# Tuning a minibinder against 4-oxalocrotonate tautomerase

The starting design is an 84-residue, three-helix minibinder that sits against helices and loops of bacterial 4-oxalocrotonate tautomerase. All structures and outcomes here are computed predictions, not measurements.

Target: MPMIQVWMRSGKDKAYRAAVSESIHQAMMSVMNLPEDDYFQVTHELEKEENYIFDPNYFGMPRSPDFLMIRLSFNARPAAVKQRLFETIADNLVKSPGLRREDLGMSIIETNFENWWAHGRRVDKETGTDARMSGGD

Starting design: VPPASDEDLSPPEVAERYERLAENTLSNDRAHPEDYGPPGLDRLRRAYVEAAREYARLHRAGAGASEIRRALARFRRRFFAYLG

The predicted pose of the binder on its target:
């Protein structure tokens, strides 16, 4: 259940938002081995300009009103796979819906078993099973 | 738009979905050996691949609903342990 959040300015149509969501999901499937139906994304559309603030010229790279903020949360991984994930997300979004690479801000929040709650119980750290399956309490 | 759930697919289609997942995992391991972390990560990958293959096998064998539900639960717990 990796959790994904996306922030954008409002005013994009349903097809645009679906393309963003699908492009990120395809990258998670190909790089992170995410199952097709393991799909947990929240899209935040911000109407007011003052509620969506970003540096219009960061590291000498101009950003447009189409700037997209993406946060991904999943269990810790080596740097190389996370770098490949960022590149794949960027490549996919450039193809569909057609974002510029400069209009992407992405971050990963790494977690562990004990930090998740699913199916009304905690996940067992050592075996990846709930306490009933591992013979725990 | 979420992808079709397993209930909306034929048993061979479900089996193919999880066989692809297993094969993609193994392909990534071969192509990207730098993705290997601590020994525990390798164990978690093997565990969910085993469960994915068993779930696919049960669909191809026409297994009963109770057995299918238990196999899905095993896969999901093992994948959750792997990536969240």
């Amino acid at each position: 259940m990796p959790m994904i959040q996306v922030w954008m300015r409002s005013g994009k149509d349903k097809a645009y938002r679906a393309a963003v969501s699908e492009s990120i999901h395809q990258a998670m499937m190909s790089v992170m081995n995410l199952p097709e139906d393991d799909y947990f994304q929240v899209t935040h559309e911000l109407e007011k300009e003052e509620n969506y603030i970003f540096d219009p010229n960061y590291f000498g790279m101009p950003r447009s009103p189409d700037f997209l903020m993406i946060r991904l949360s999943f269990n810790a991984r080596p740097a190389a796979v996370k770098q490949r994930l960022f590149e794949t997300i960027a490549d996919n979004l450039v193809k569909s819906p057609g974002l510029r690479r400069e209009d992407l801000g992405m971050s990963i929040i790494e977690t562990n078993f004990e930090n998740w709650w699913a199916h009304g119980r905690r996940v067992d750290k050592e075996t990846g099973t709930d306490a009933r399956m591992s013979g725990g309490d | 738009v979420p992808p079709a759930s397993d209930e909306d697919l034929s048993p061979p289609e479900v089996a193919e979905r999880y066989e692809r997942l297993a094969e993609n995992t193994l392909s990534n391991d071969r192509a990207h050996p730098e993705d290997y972390g601590p020994p525990g990560l390798d164990r978690l990958r093997r565990a969910y691949v085993e469960a994915a293959r068993e779930y696919a096998r049960l669909h191809r064998a026409g297994a009963g609903a109770s057995e299918i539900r238990r196999a899905l639960a095993r896969f999901r717990r093992r994948f959750f342990a792997y990536l969240g």

At the center, target Asn33 forms hydrogen bonds with binder Asn24, Asn28 and Tyr48. To one side, binder Arg17 and Arg20 pair with target Glu36; to the other, binder Asp35 pairs with target Arg84. The binder's C-terminal backbone hydrogen-bonds to target Met1, Asn75 and Arg77.

Each mutant is built on, and compared with, the best design so far: the working design. All substitutions are in the binder.

## 1. L44I, R77L, G84V

Together, L44I, R77L and G84V are predicted to destabilize the complex severely. The mutant cannot be placed reliably, so its contacts are unknown. Of the replaced residues, only Gly84 has a firm contact, backbone to backbone with target Met1, which makes the less flexible valine a suspect.

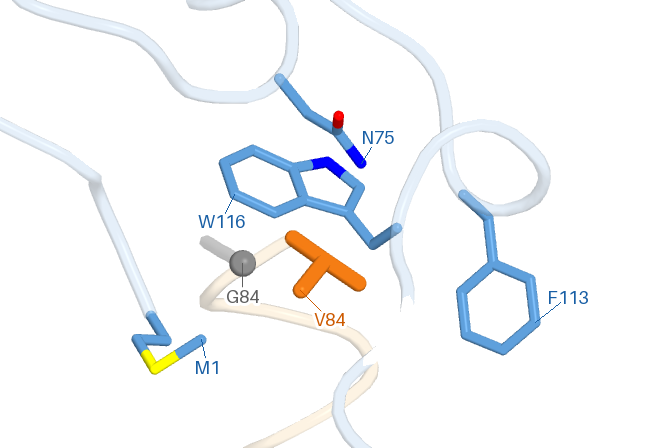
G84V with target Met1, Asn75, Phe113 and Trp116; old side chains are gray, new ones orange and target residues blue. In every panel, a dashed line is a polar contact in that particular model; only those that persist from model to model count as bonds in the text.

## 2. N28D, D35E, Y48V

The N28D, D35E, Y48V mutant ranks lower, and its placement is uncertain. Binder Asn28 and Tyr48 both hydrogen-bond to target Asn33, so losing the amide donor and the hydroxyl may loosen the center of the interface.

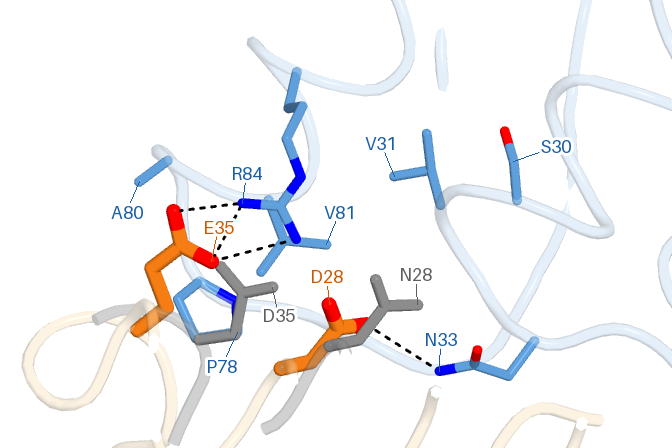
D35E and N28D with target Ser30, Asn33, Val81 and Arg84.

## 3. A81L, Y82I

Pairing A81L with Y82I is expected to hurt. Again there is no dependable structure. Binder Ala81 and Tyr82 bond through their backbones to target Asn75 and Arg77, an arrangement that differently shaped side chains could disturb.

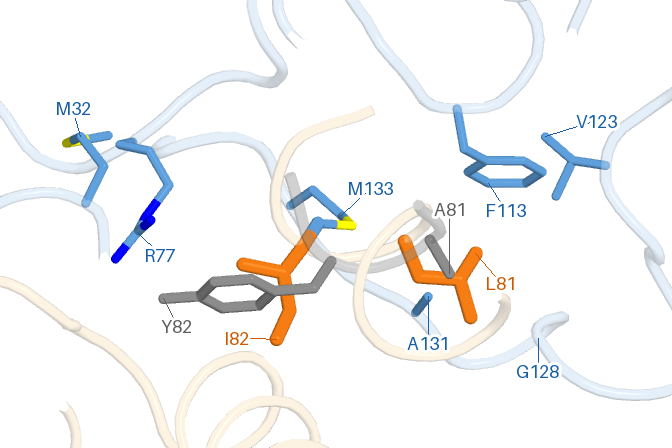
A81L and Y82I with target Met32, Arg77 and Gly128.

## 4. V1L, L21R

With V1L and L21R, the design is predicted to bind far worse, in no well-defined orientation. Binder Val1 only grazes the target, whereas Leu21 rests against target Asn33 and Pro35, where a long, charged arginine may fit poorly.

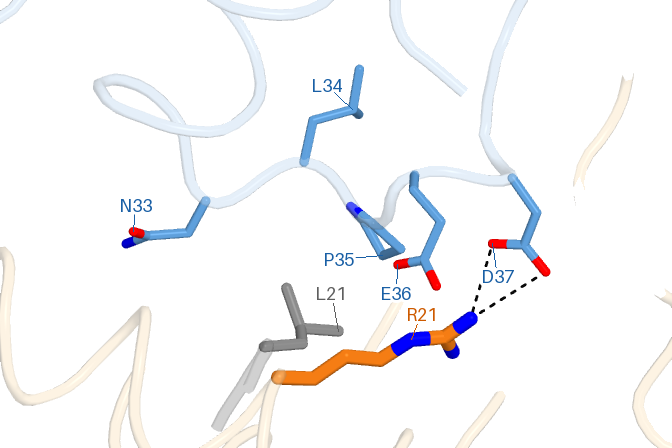
L21R with target Asn33, Pro35 and Glu36.

## 5. P3F, F79K

P3F and F79K are predicted to boost binding, and this mutant becomes the working design. Binder Pro3 lies against target Glu36, Asp37 and Tyr39; the larger phenylalanine gives up Asp37 but reaches target His25 and Met29, good partners for an aromatic ring. Binder Lys79 keeps its predecessor's contact with target Pro35, trading packing against target Asn33 and Leu34 for a salt bridge to Asp38. Either substitution could supply the gain.

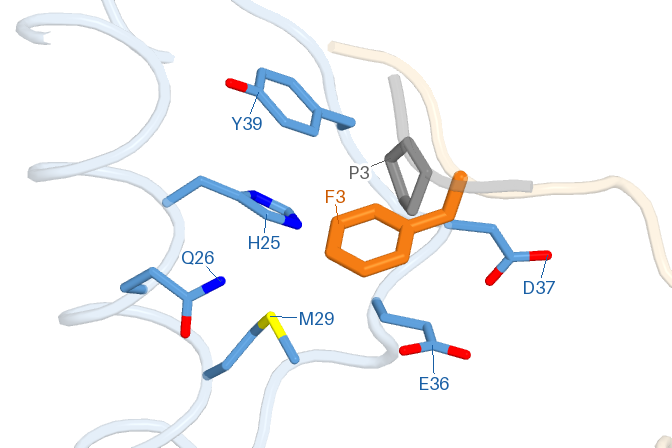
P3F with target His25, Met29, Glu36 and Tyr39.

## 6. R17Y, F80V

Combining R17Y and F80V is predicted to diminish binding sharply. Tyrosine replaces the salt bridge to target Glu36 with a hydrogen bond to its backbone. Binder Phe80 covers target Met1, Trp116 and Ala118, of which the short valine retains only Trp116. Both losses plausibly matter, despite a new salt bridge from binder Arg76 to target Asp37.

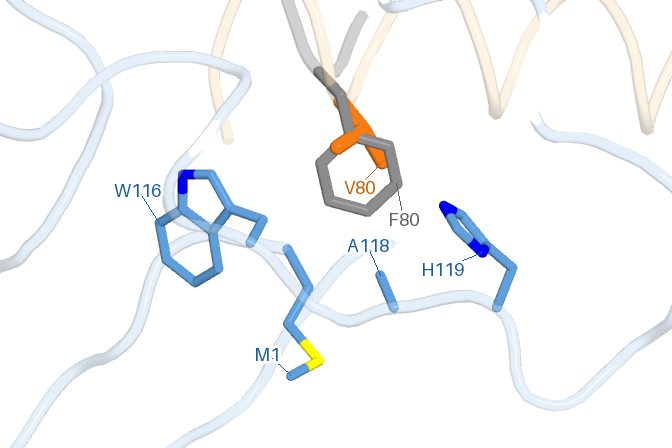
F80V with target Met1, Trp116 and Ala118.

## 7. L21H, Y82D

The mutant carrying L21H and Y82D is predicted to bind worse. Histidine keeps leucine's contact with target Pro35 and adds Asn33. Aspartate forms a salt bridge with target Arg77, but loses tyrosine's packing there and its hydrogen bond to target Asn33. The binder also shifts, drawing its Phe3 off target Met29 and Glu36. The new charge pair apparently cannot compensate.

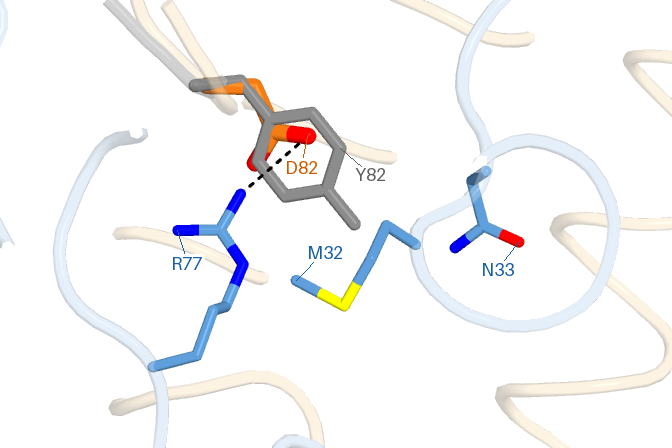
Y82D with target Met32, Asn33 and Arg77.

## 8. T25V

On its own, T25V is predicted to stabilize the complex, and it is carried forward. Valine swaps threonine's hydroxyl for a methyl and still leans on target Asn33. The difference appears next door, where binder Asn24 gains hydrogen bonds to target Asn33 and the backbone of Met29 and Ser30, partly restoring its starting contacts. Valine may help seat that neighbor.

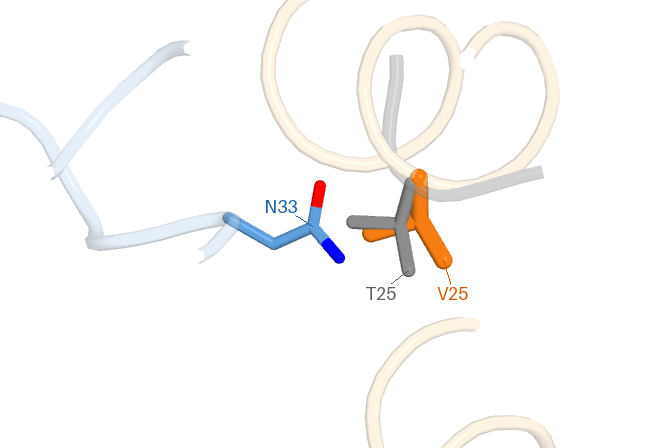
T25V with target Asn33.

## 9. A4P, D35E, F80M

The A4P, D35E, F80M mutant ranks higher and becomes the working design. Proline brushes target Asp37, where alanine had no lasting contact. The longer glutamate preserves the salt bridge to target Arg84 and extends its packing from target Val81 to Ala80. Flexible methionine lies against target Trp116 and Ala118, whereas phenylalanine in the preceding design touches Met1 and Ala118. The credit cannot be divided, but D35E now looks a less likely cause of mutant 2's decline.

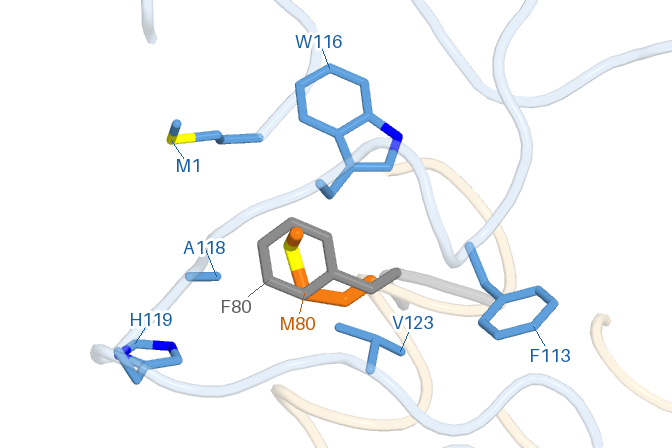
F80M with target Met1, Phe113, Trp116 and Ala118.

## 10. R77N

R77N leaves predicted binding essentially unchanged and is not kept. Arginine skims target Val123, while asparagine settles against target Thr129, apparently an even exchange.

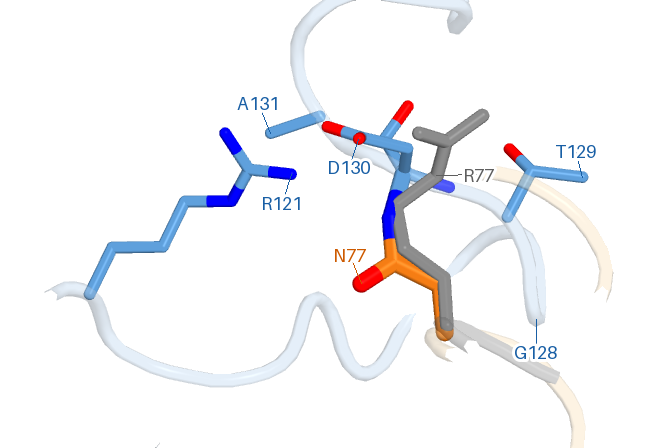
R77N with target Arg121, Gly128 and Thr129.

## 11. N28Y

N28Y is expected to hurt badly. Binder Asn28 hydrogen-bonds to the target's Ser30 backbone, Asn33 and Arg84; tyrosine offers only packing against target Val81. Neighboring binder Asn24 loses its hydrogen bonds too. The bulky ring seems to disrupt a network that a compact amide supports.

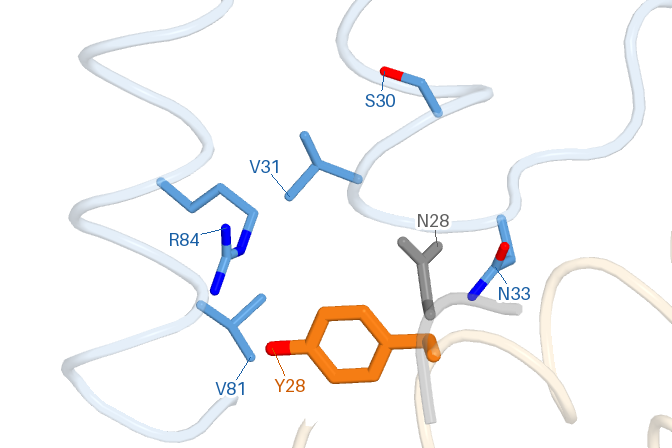
N28Y with target Ser30, Asn33, Val81 and Arg84.

## 12. R43E

The R43E mutant ranks about level with the working design, which stays as it is. Neither side chain engages the target consistently, probably why reversing the charge matters so little.

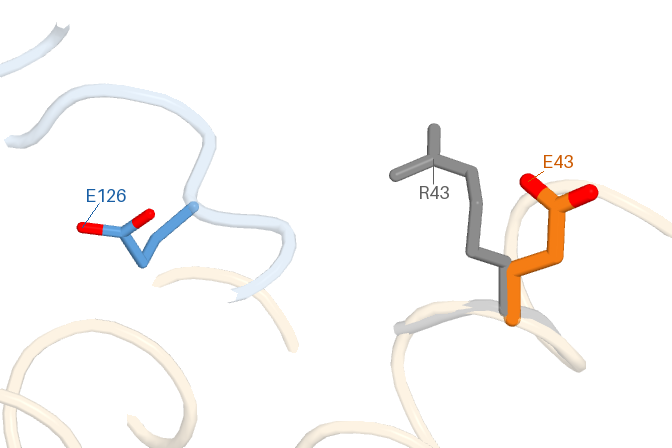
R43E with target Glu126.

## 13. H32Y, L41W, M80I

H32Y, L41W and M80I together are predicted to destabilize the complex greatly. Tyrosine keeps histidine's packing against target Arg84, but tryptophan holds only target Arg77, where leucine also reaches Pro78. Isoleucine loses methionine's packing against target Trp116 and Ala118, along with the backbone hydrogen bond to target Asn75. Taken with F80V, this suggests that β-branched side chains suit binder position 80 poorly, though neither is tested alone.

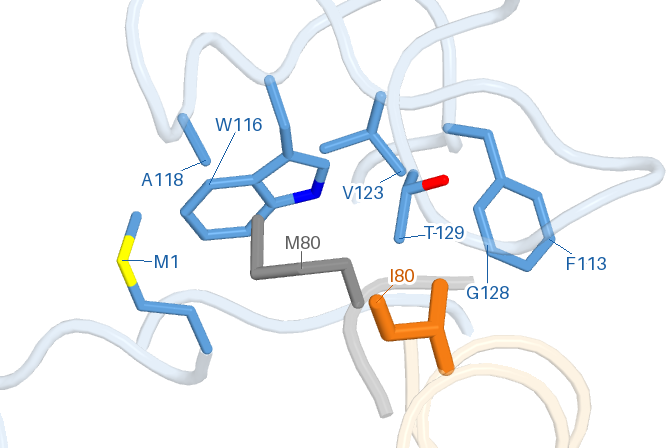
M80I with target Phe113, Trp116, Ala118 and Val123.

## 14. Y36F, L44D

With Y36F and L44D, the design is predicted to bind better, and both are kept. Direct contacts explain little: neither original residue holds the target, and of the new ones only phenylalanine grazes it, at Pro78. The benefit may come from a shift of the binder, in which its His32 regains a hydrogen bond to target Arg84 and its Asp6 moves away from the like-charged target Asp37, although some other contacts are lost.

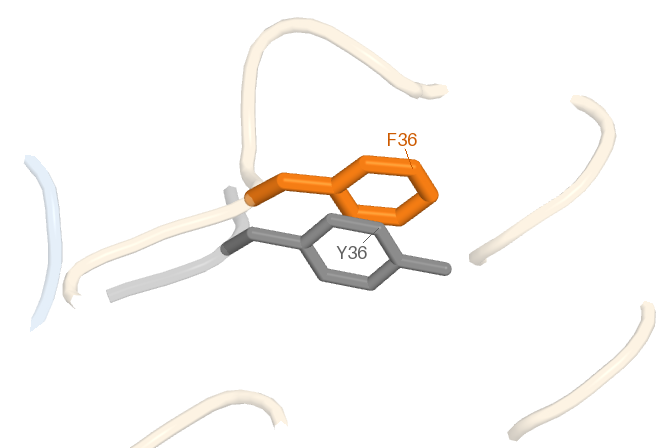
Y36F, with no target residue near enough to draw.

## 15. E7D, V25L

E7D with V25L ranks far lower. Binder position 7 has no persistent contact either way, and leucine touches target Asn33 just as valine does, so the contacts leave the drop unexplained. Leucine may be too large beside the hydrogen-bond network.

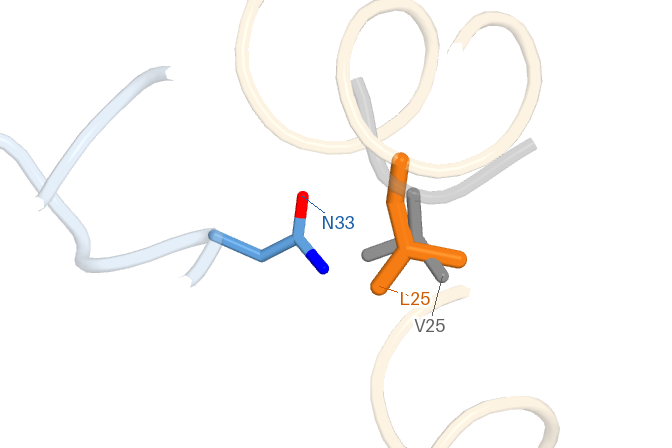
V25L with target Asn33.

## 16. E34Y, G84R

Introducing E34Y and G84R is predicted to diminish binding greatly, and the mutant has no trustworthy placement. Binder Glu34 only brushes target Ala80, while binder Gly84 bonds to the target's Met1 backbone. As in mutant 1, suspicion falls on replacing the glycine.

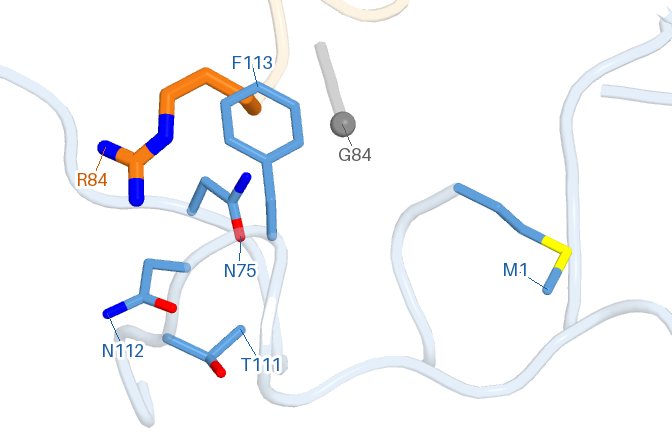
G84R laid onto the earlier design's pose, with target Met1, Asn75 and Phe113.

## The final design

Mutant 14 is the best overall, carrying P3F, A4P, T25V, D35E, Y36F, L44D, F79K and F80M. It ranks far above the start, and its interface is predicted with confidence.

Final design: VPFPSDEDLSPPEVAERYERLAENVLSNDRAHPEEFGPPGLDRDRRAYVEAAREYARLHRAGAGASEIRRALARFRRRKMAYLG

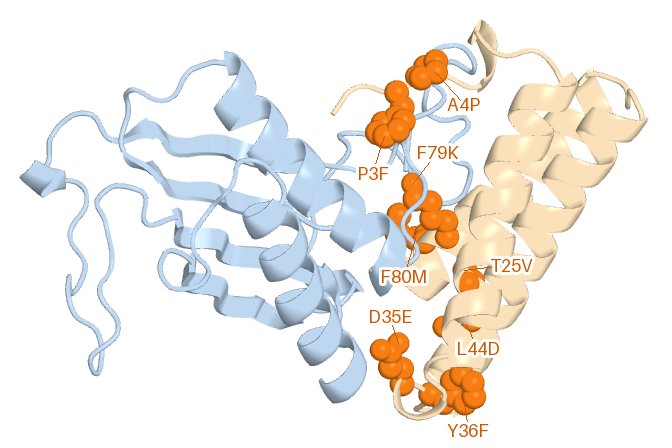
The whole final complex, with the target pale blue, the binder pale orange and side chains that differ from the start as orange spheres.

## What this target wants

The predictions favor compact hydrogen-bonding side chains around target Asn33: binder Asn24 and Asn28, with a small, nonpolar Val25 beside them and Tyr48 and Tyr82 in support. The evidence is cleanest for Val25 and Asn28, whose positions are tested singly.

Around that center, they favor complementary charges, with binder Arg17 and Arg20 facing target Glu36 and binder Glu35 facing target Arg84. Packing comes from binder Phe3 against target His25 and Met29, binder Leu21 and Lys79 against target Pro35, and binder Met80, which ends up against target Phe113. The lysine's earlier salt bridge is absent from the final model.

The clearest thing to avoid is a bulky ring at binder position 28. More tentatively, since these come from combined substitutions, the predictions disfavor leucine at 25, polar or charged replacements for Leu21, β-branching at 80, and giving up the binder's Arg17, Tyr82 or terminal Gly84.